# Fitting a helical minibinder to a dephospho-CoA kinase

One arginine on the target, a GTP-dependent dephospho-CoA kinase from Candidatus Thermoplasmatota, met three side chains of the starting binder at once: a tyrosine, an aspartate and a glutamate. From there, the site ran across largely nonpolar strand residues to a cysteine and a second arginine. The 66-residue minibinder covered it mainly with its second helix.

Target sequence: MPSRSYEPPKRLALTPELVPLLRGEPPVFIRDECFPGSVTSGEGVVAVGDAVTKVLLDSGVVPSVAVVDGRTKRGPFEWGSQLEAFPRRIECRNRAGGIDRELWVAVRNALSSPPCLVLVEGEEDMAAIPAILEAEEGTLVLYGIPDRGVGVIPVSRRSKERAWRIVEGMVVEDGP

Starting binder: MTILEILDEIEIILKEMTKSVHELEKKVKESGLMTPEIKELLVETDITIIKLQRKLYFAQDEAEAQ

Folding the sequences together gives this model.
Amino acid sequence: MPSRSYEPPKRLALTPELVPLLRGEPPVFIRDECFPGSVTSGEGVVAVGDAVTKVLLDSGVVPSVAVVDGRTKRGPFEWGSQLEAFPRRIECRNRAGGIDRELWVAVRNALSSPPCLVLVEGEEDMAAIPAILEAEEGTLVLYGIPDRGVGVIPVSRRSKERAWRIVEGMVVEDGP
Amino acid sequence: MTILEILDEIEIILKEMTKSVHELEKKVKESGLMTPEIKELLVETDITIIKLQRKLYFAQDEAEAQ
């Protein structure tokens, strides 16, 4: 796994050309009525987004990594004590429309000693990219699709290759 | 015919099954005939297809690598 040698730039920024690639159909889709469905263990699961994470926790499933923005519309009482299921918490910031180094490093760190909560100030949805690239093959990366359900990206050679192509198309803002 | 072509055909089959389940669910719901037992069977069918789609994804990946 060459990912531990990779030094993410200060920021990777999306271009308009990349947006359709990120919004394509997921390899596996679980409609809301069926989620969590066959996802009965949190081992090897990365949940990106508050809604997906909430449903897993409500079902008694603690994902290996959860990436949430902490600004859930429902606030601290919506989670209650559920986030205490994570023995570790990493806080980071991530500006919309890209991947800041801080987010990439937080995801890498979270995967090294799960279960871990990554609390993002800003936008968390781009965390799926570093999650795919940093996780071992066999991991499932889950993310919400508004009003439809949950997308599932199995981490494999093919999904890692696709994720690298997306990163290669992003604008590198590795400032001085 | 290659292994990958066979797997791609299975993918088409699974997608058509999902479409059929959702279309039936809509018809039953609109006709007022949905029971808890029918709903449970439709949901269980959908979940089973999803499980197979996950397995298929890894099988396709393996076949592309040879």

All structures and binding effects described here were predicted by computer, and none was measured in a laboratory. Each round made one substitution in the parent, meaning the best design up to that point.

## Round 1: Y57H

The binder's Y57, in helix 2, lay against target residues P27, P154 and R158 and made a backbone hydrogen bond with R158. Changing it to histidine sharply reduced predicted engagement. The variant had no reliable placement on the target, perhaps because the smaller, more polar ring covered the two prolines poorly.

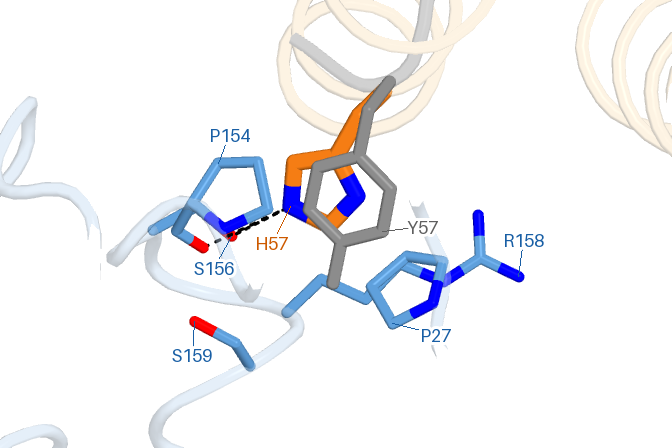
Y57H, with the old side chain in gray, the new one in orange, and target residues including P27, P154 and R158 in blue. In every panel, a dashed line is a polar contact in that particular model; the text counts only contacts that most of the models share.

## Round 2: V43I

Earlier in helix 2, V43 rested on the target's C34. With isoleucine in its place, predicted binding improved. I43 kept that contact and reached the target's E33, while the binder's R54 gained a hydrogen bond to the backbone of target S38. The extra carbon probably filled a little spare room, and V43I was carried forward.

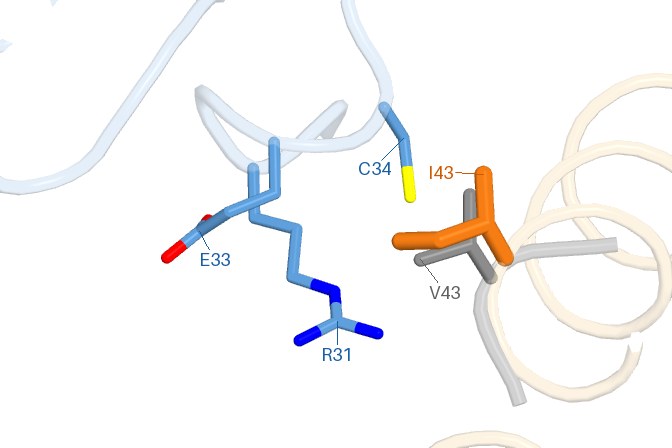
V43I beside target residues R31, E33 and C34.

## Round 3: I43E

The new I43, touching the target's E33 and C34, was changed to glutamate. Relative to the parent, this greatly weakened the modelled association. No dependable bound arrangement emerged. A likely reason is that a nonpolar contact had become a negative charge next to the already negative E33.

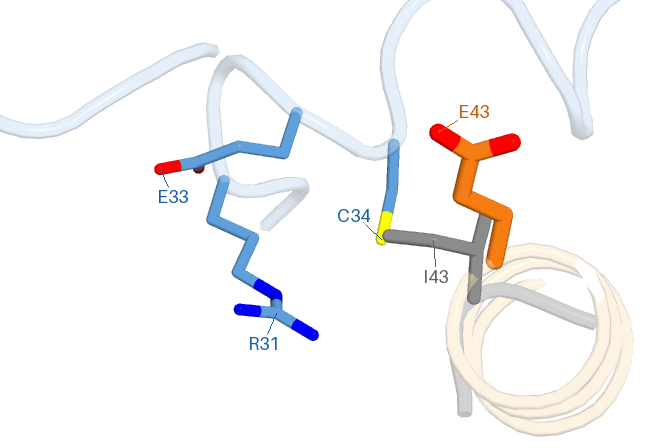
I43E laid onto the parent's pose, near target residues R31, E33 and C34.

## Round 4: Y57W

Tryptophan replaced Y57, the ring lying on the target's P27, P154 and R158. The variant showed far poorer predicted binding, and its position on the target was uncertain. Together with the histidine result, this suggests that the spot suits tyrosine's particular size and shape, and that being aromatic is not enough.

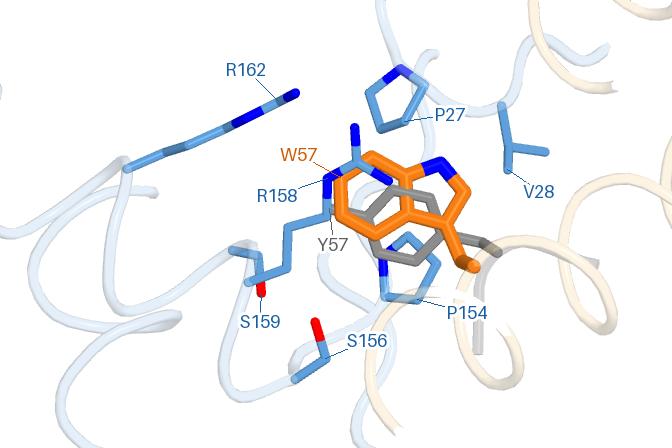
Y57W among target residues including P27, P154 and R158.

## Round 5: I43W

Tryptophan next took the place of I43, against the target's E33 and C34. Computed binding was severely impaired, and no convincing complex formed. Tryptophan is largely nonpolar, so bulk was the likelier problem in a space that had accommodated valine and isoleucine.

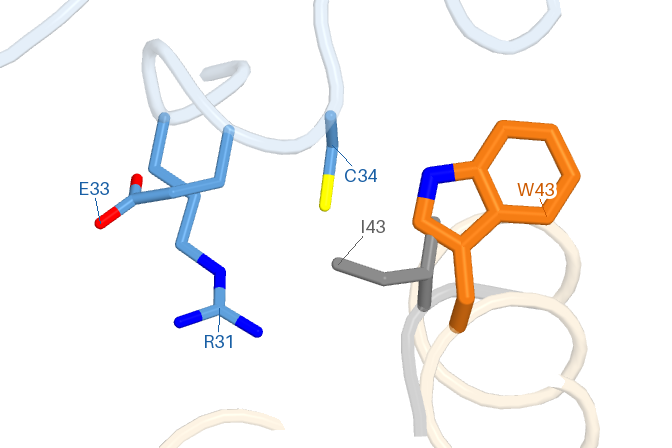
I43W with target residues R31, E33 and C34.

## Round 6: D61E

This substitution lengthened D61, late in helix 2, by one carbon. The aspartate sat against target residues S156 to R158, hydrogen bonding to S156 and the R158 backbone and forming a salt bridge with R158. The effect on predicted engagement was a steep drop, leaving no trustworthy pose. Since the charge was unchanged, those hydrogen bonds probably depended on aspartate's shorter reach.

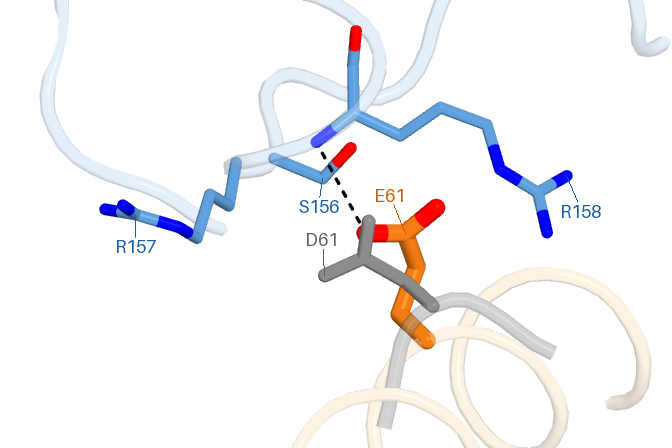
D61E next to target residues S156, R157 and R158.

## Round 7: E64A

Near the binder's C-terminus, E64 formed another salt bridge with the target's R158. When it was trimmed to alanine, predicted binding improved. A64 only grazed the target's R157, and the binder's F58 picked up a contact with target L140.

The salt bridge may have been dispensable because D61 already paired with R158, and alanine's liking for helices may also have helped. The parent now carried V43I and E64A.

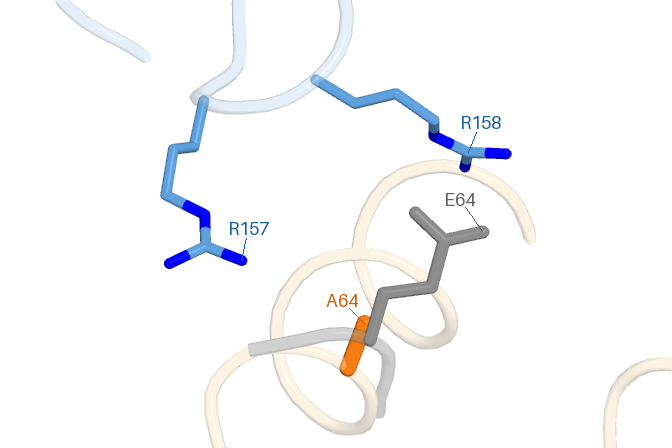
E64A near target residues R157 and R158.

## Round 8: D61Y

Tyrosine replaced D61, which now hydrogen bonded to the target's S156 and the backbone of both R157 and R158, besides holding its salt bridge. Relative to the parent, the computed association was much weaker. The variant could not be placed with confidence. As with glutamate, a longer side chain probably could not reproduce the close polar network, and this one also gave up the charge.

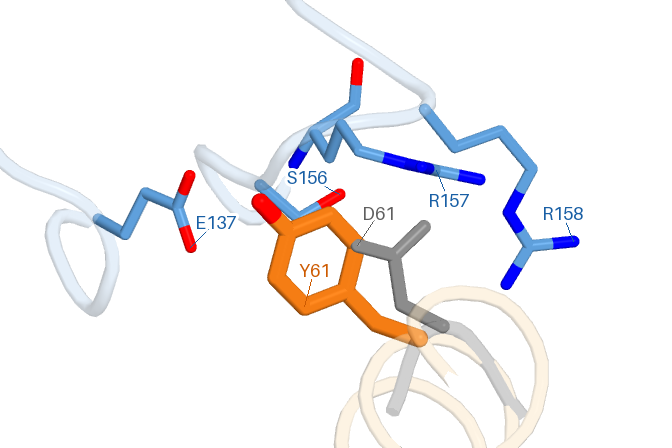
D61Y laid onto the parent's pose, with target residues E137, S156, R157 and R158.

## Round 9: I47L

I47, in helix 2, contacted the target's C34, G37 and S38 and was swapped for its isomer, leucine. The variant showed greatly reduced predicted binding and no well-defined pose. Both residues have the same size and similar greasiness, which points to shape: isoleucine's branch close to the backbone may fit this surface better.

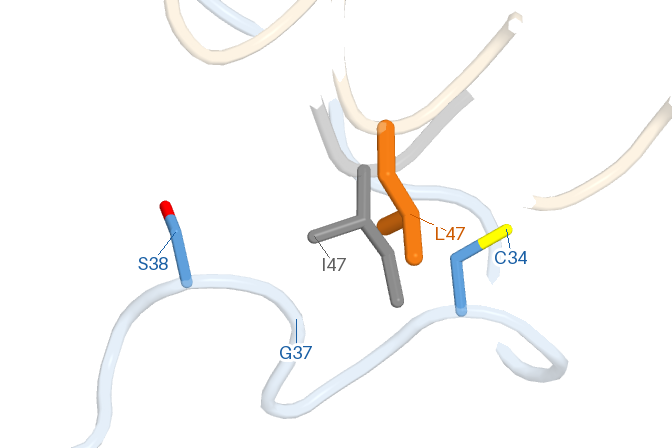
I47L facing target residues C34, G37 and S38.

## Round 10: E25P

In helix 1, E25 formed a salt bridge with the target's R31 while sitting near the like charge of target E33. Substituting proline cut predicted engagement heavily. P25 made no lasting target contact, and the binder's distant F58 lost touch with target L140. The missing salt bridge and proline's tendency to distort helices could both have contributed.

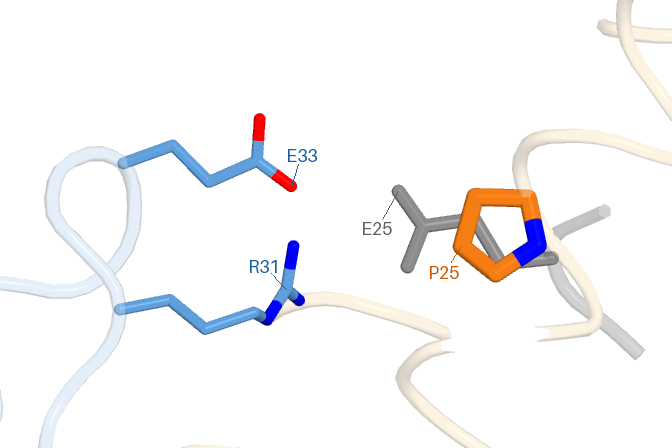
E25P with target residues R31 and E33.

## Round 11: I43E

Glutamate was tried at position 43 again, this time in the parent containing A64, where I43 only brushed the target's E33 and C34. Modelled binding was again badly impaired, with no reliable pose. The isoleucine had little contact to lose, so placing an acid near E33 seems the more likely cause.

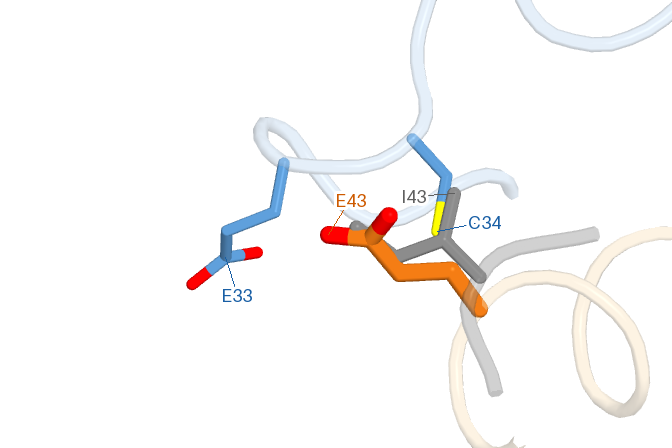
I43E beside target residues E33 and C34.

## Round 12: L56V

L56, a helix 2 residue with no consistent target contact, became valine. The predicted association stayed about level with the parent's. V56 also made no lasting contact, which probably explains the indifference, and the parent kept leucine.

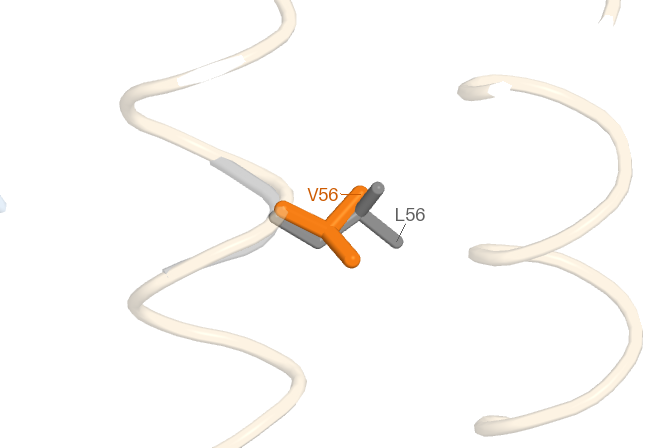
L56V, with no target residue near enough to be drawn.

## Round 13: E25D

E25, paired with the target's R31 and close to its E33, was shortened to aspartate. The variant showed essentially unchanged predicted binding. D25 kept both the salt bridge and the acidic neighbour. Elsewhere, the binder's K39 came near the like-charged target R31, and its D61 lost packing against target R158.

Unlike position 61, this position seemed to accept an acid of either length. The parent retained E25.

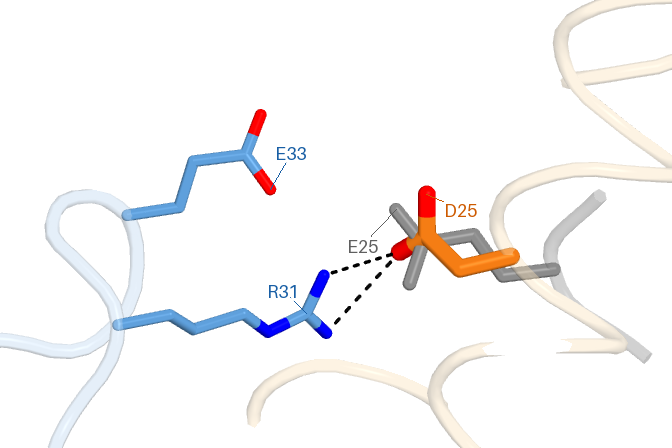
E25D alongside target residues R31 and E33.

## Round 14: Q60Y

Tyrosine replaced Q60, a helix 2 residue in only glancing contact with the target's R158. Predicted engagement fell far below the parent's, and no clear binding mode remained. The old contact does not explain so large a loss, although a bulky ring might have crowded the binder's nearby Y57 and D61.

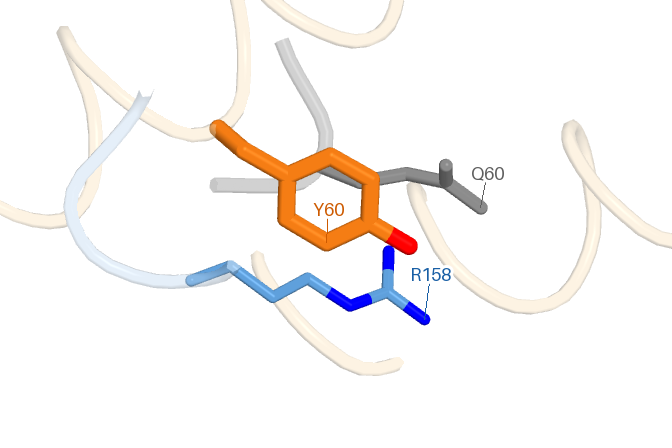
Q60Y near target residue R158.

## Round 15: I50L

In the middle of helix 2, I50 pressed against the target's I30 and S38. With leucine there, computed binding was strongly impaired. L50 kept only the I30 contact, while the binder's I47 lost target C34 and its F58 lost target L140. Moving the side chain's branch may have shifted how the whole helix sat.

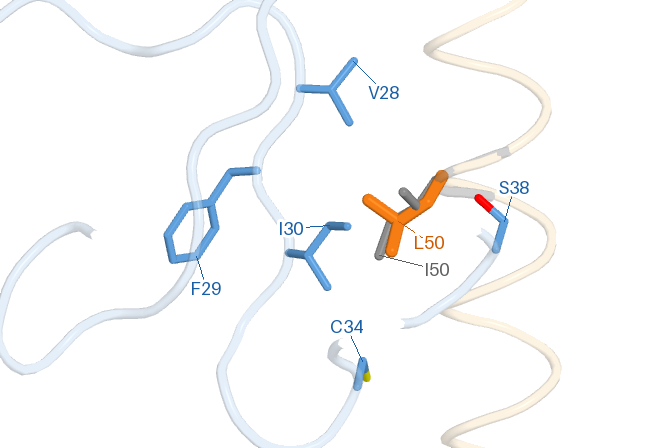
I50L among target residues including I30, C34 and S38.

## Round 16: R54I

Isoleucine replaced R54, which lay across the target's V28 and L140 from helix 2 and hydrogen bonded to the backbone of target S38. Relative to the parent, this greatly strengthened the predicted association. I54 kept the V28 and L140 contacts without the hydrogen bond, and the binder's I47 lost its contact with S38.

The gain was therefore not a matter of new contacts. More likely, isoleucine covered two nonpolar side chains without the cost of drawing a flexible, charged arginine partly out of water. R54I joined V43I and E64A in the parent.

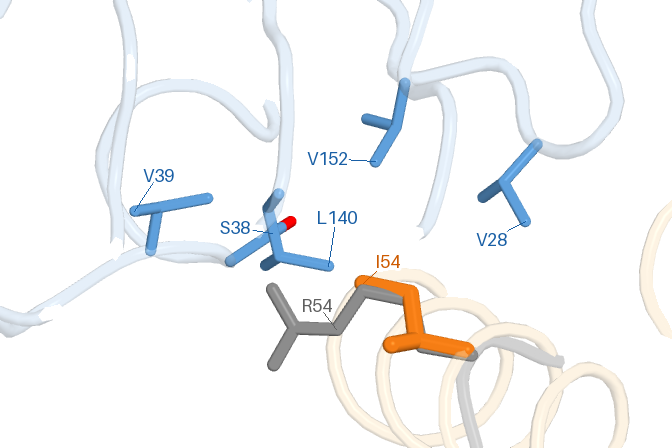
R54I with target residues including V28, S38 and L140.

## Round 17: F58D

F58, a turn further along helix 2, spanned the target's G138, L140, P154 and S156 and was changed to aspartate. The variant showed much weaker predicted binding. D58 managed only a faint contact with P154, presumably because a small, charged group could not stand in for a broad ring on this largely nonpolar patch.

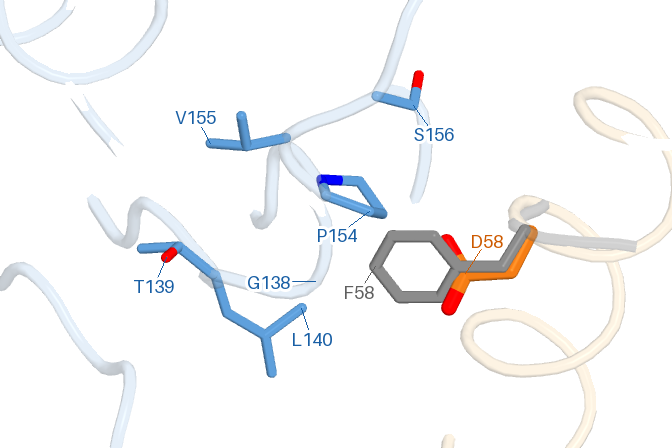
F58D facing target residues including G138, L140, P154 and S156.

## The final design

The best design came from round 16 and combined V43I, E64A and R54I. It was predicted to bind far better than the starting design, with a confidently modelled interface.

Final binder: MTILEILDEIEIILKEMTKSVHELEKKVKESGLMTPEIKELLIETDITIIKLQIKLYFAQDEAAAQ

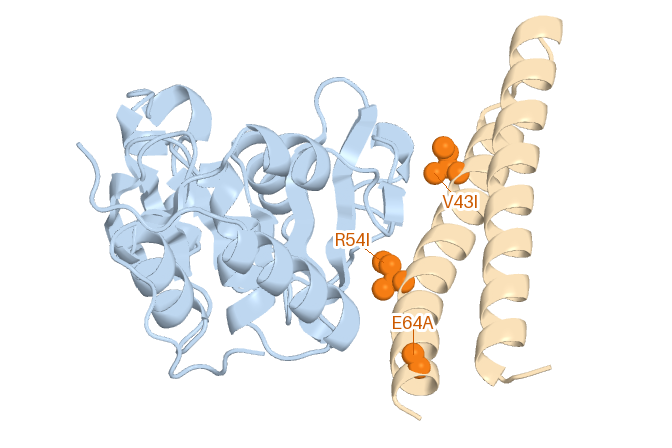
The final complex, with the target in pale blue, the binder in pale orange, and the substituted side chains I43, I54 and A64 as orange spheres.

## What this target wants from a binder

The predictions favored a nonpolar stripe along helix 2, with isoleucines at binder positions 43, 47, 50 and 54 covering the target's C34, G37, I30, V28 and L140. Shape appeared to matter as much as greasiness: leucine fared badly at 47 and 50, as did tryptophan at 43. The stripe continued into two binder rings, Y57 against the target's P27 and P154 and F58 on the patch around target L140. Neither histidine nor tryptophan could replace the tyrosine.

Charge was favored at the ends of the stripe. At one end, the binder's short D61 engaged target residues S156 to R158, while alanine served better than a second acid at 64. At the other, the target's R31 paired with the binder's D46, which was never varied, and with either acid at 25.

The predictions argue against charged residues within the stripe at 43, 54 or 58, longer side chains at 61, tyrosine at 60 and proline at 25.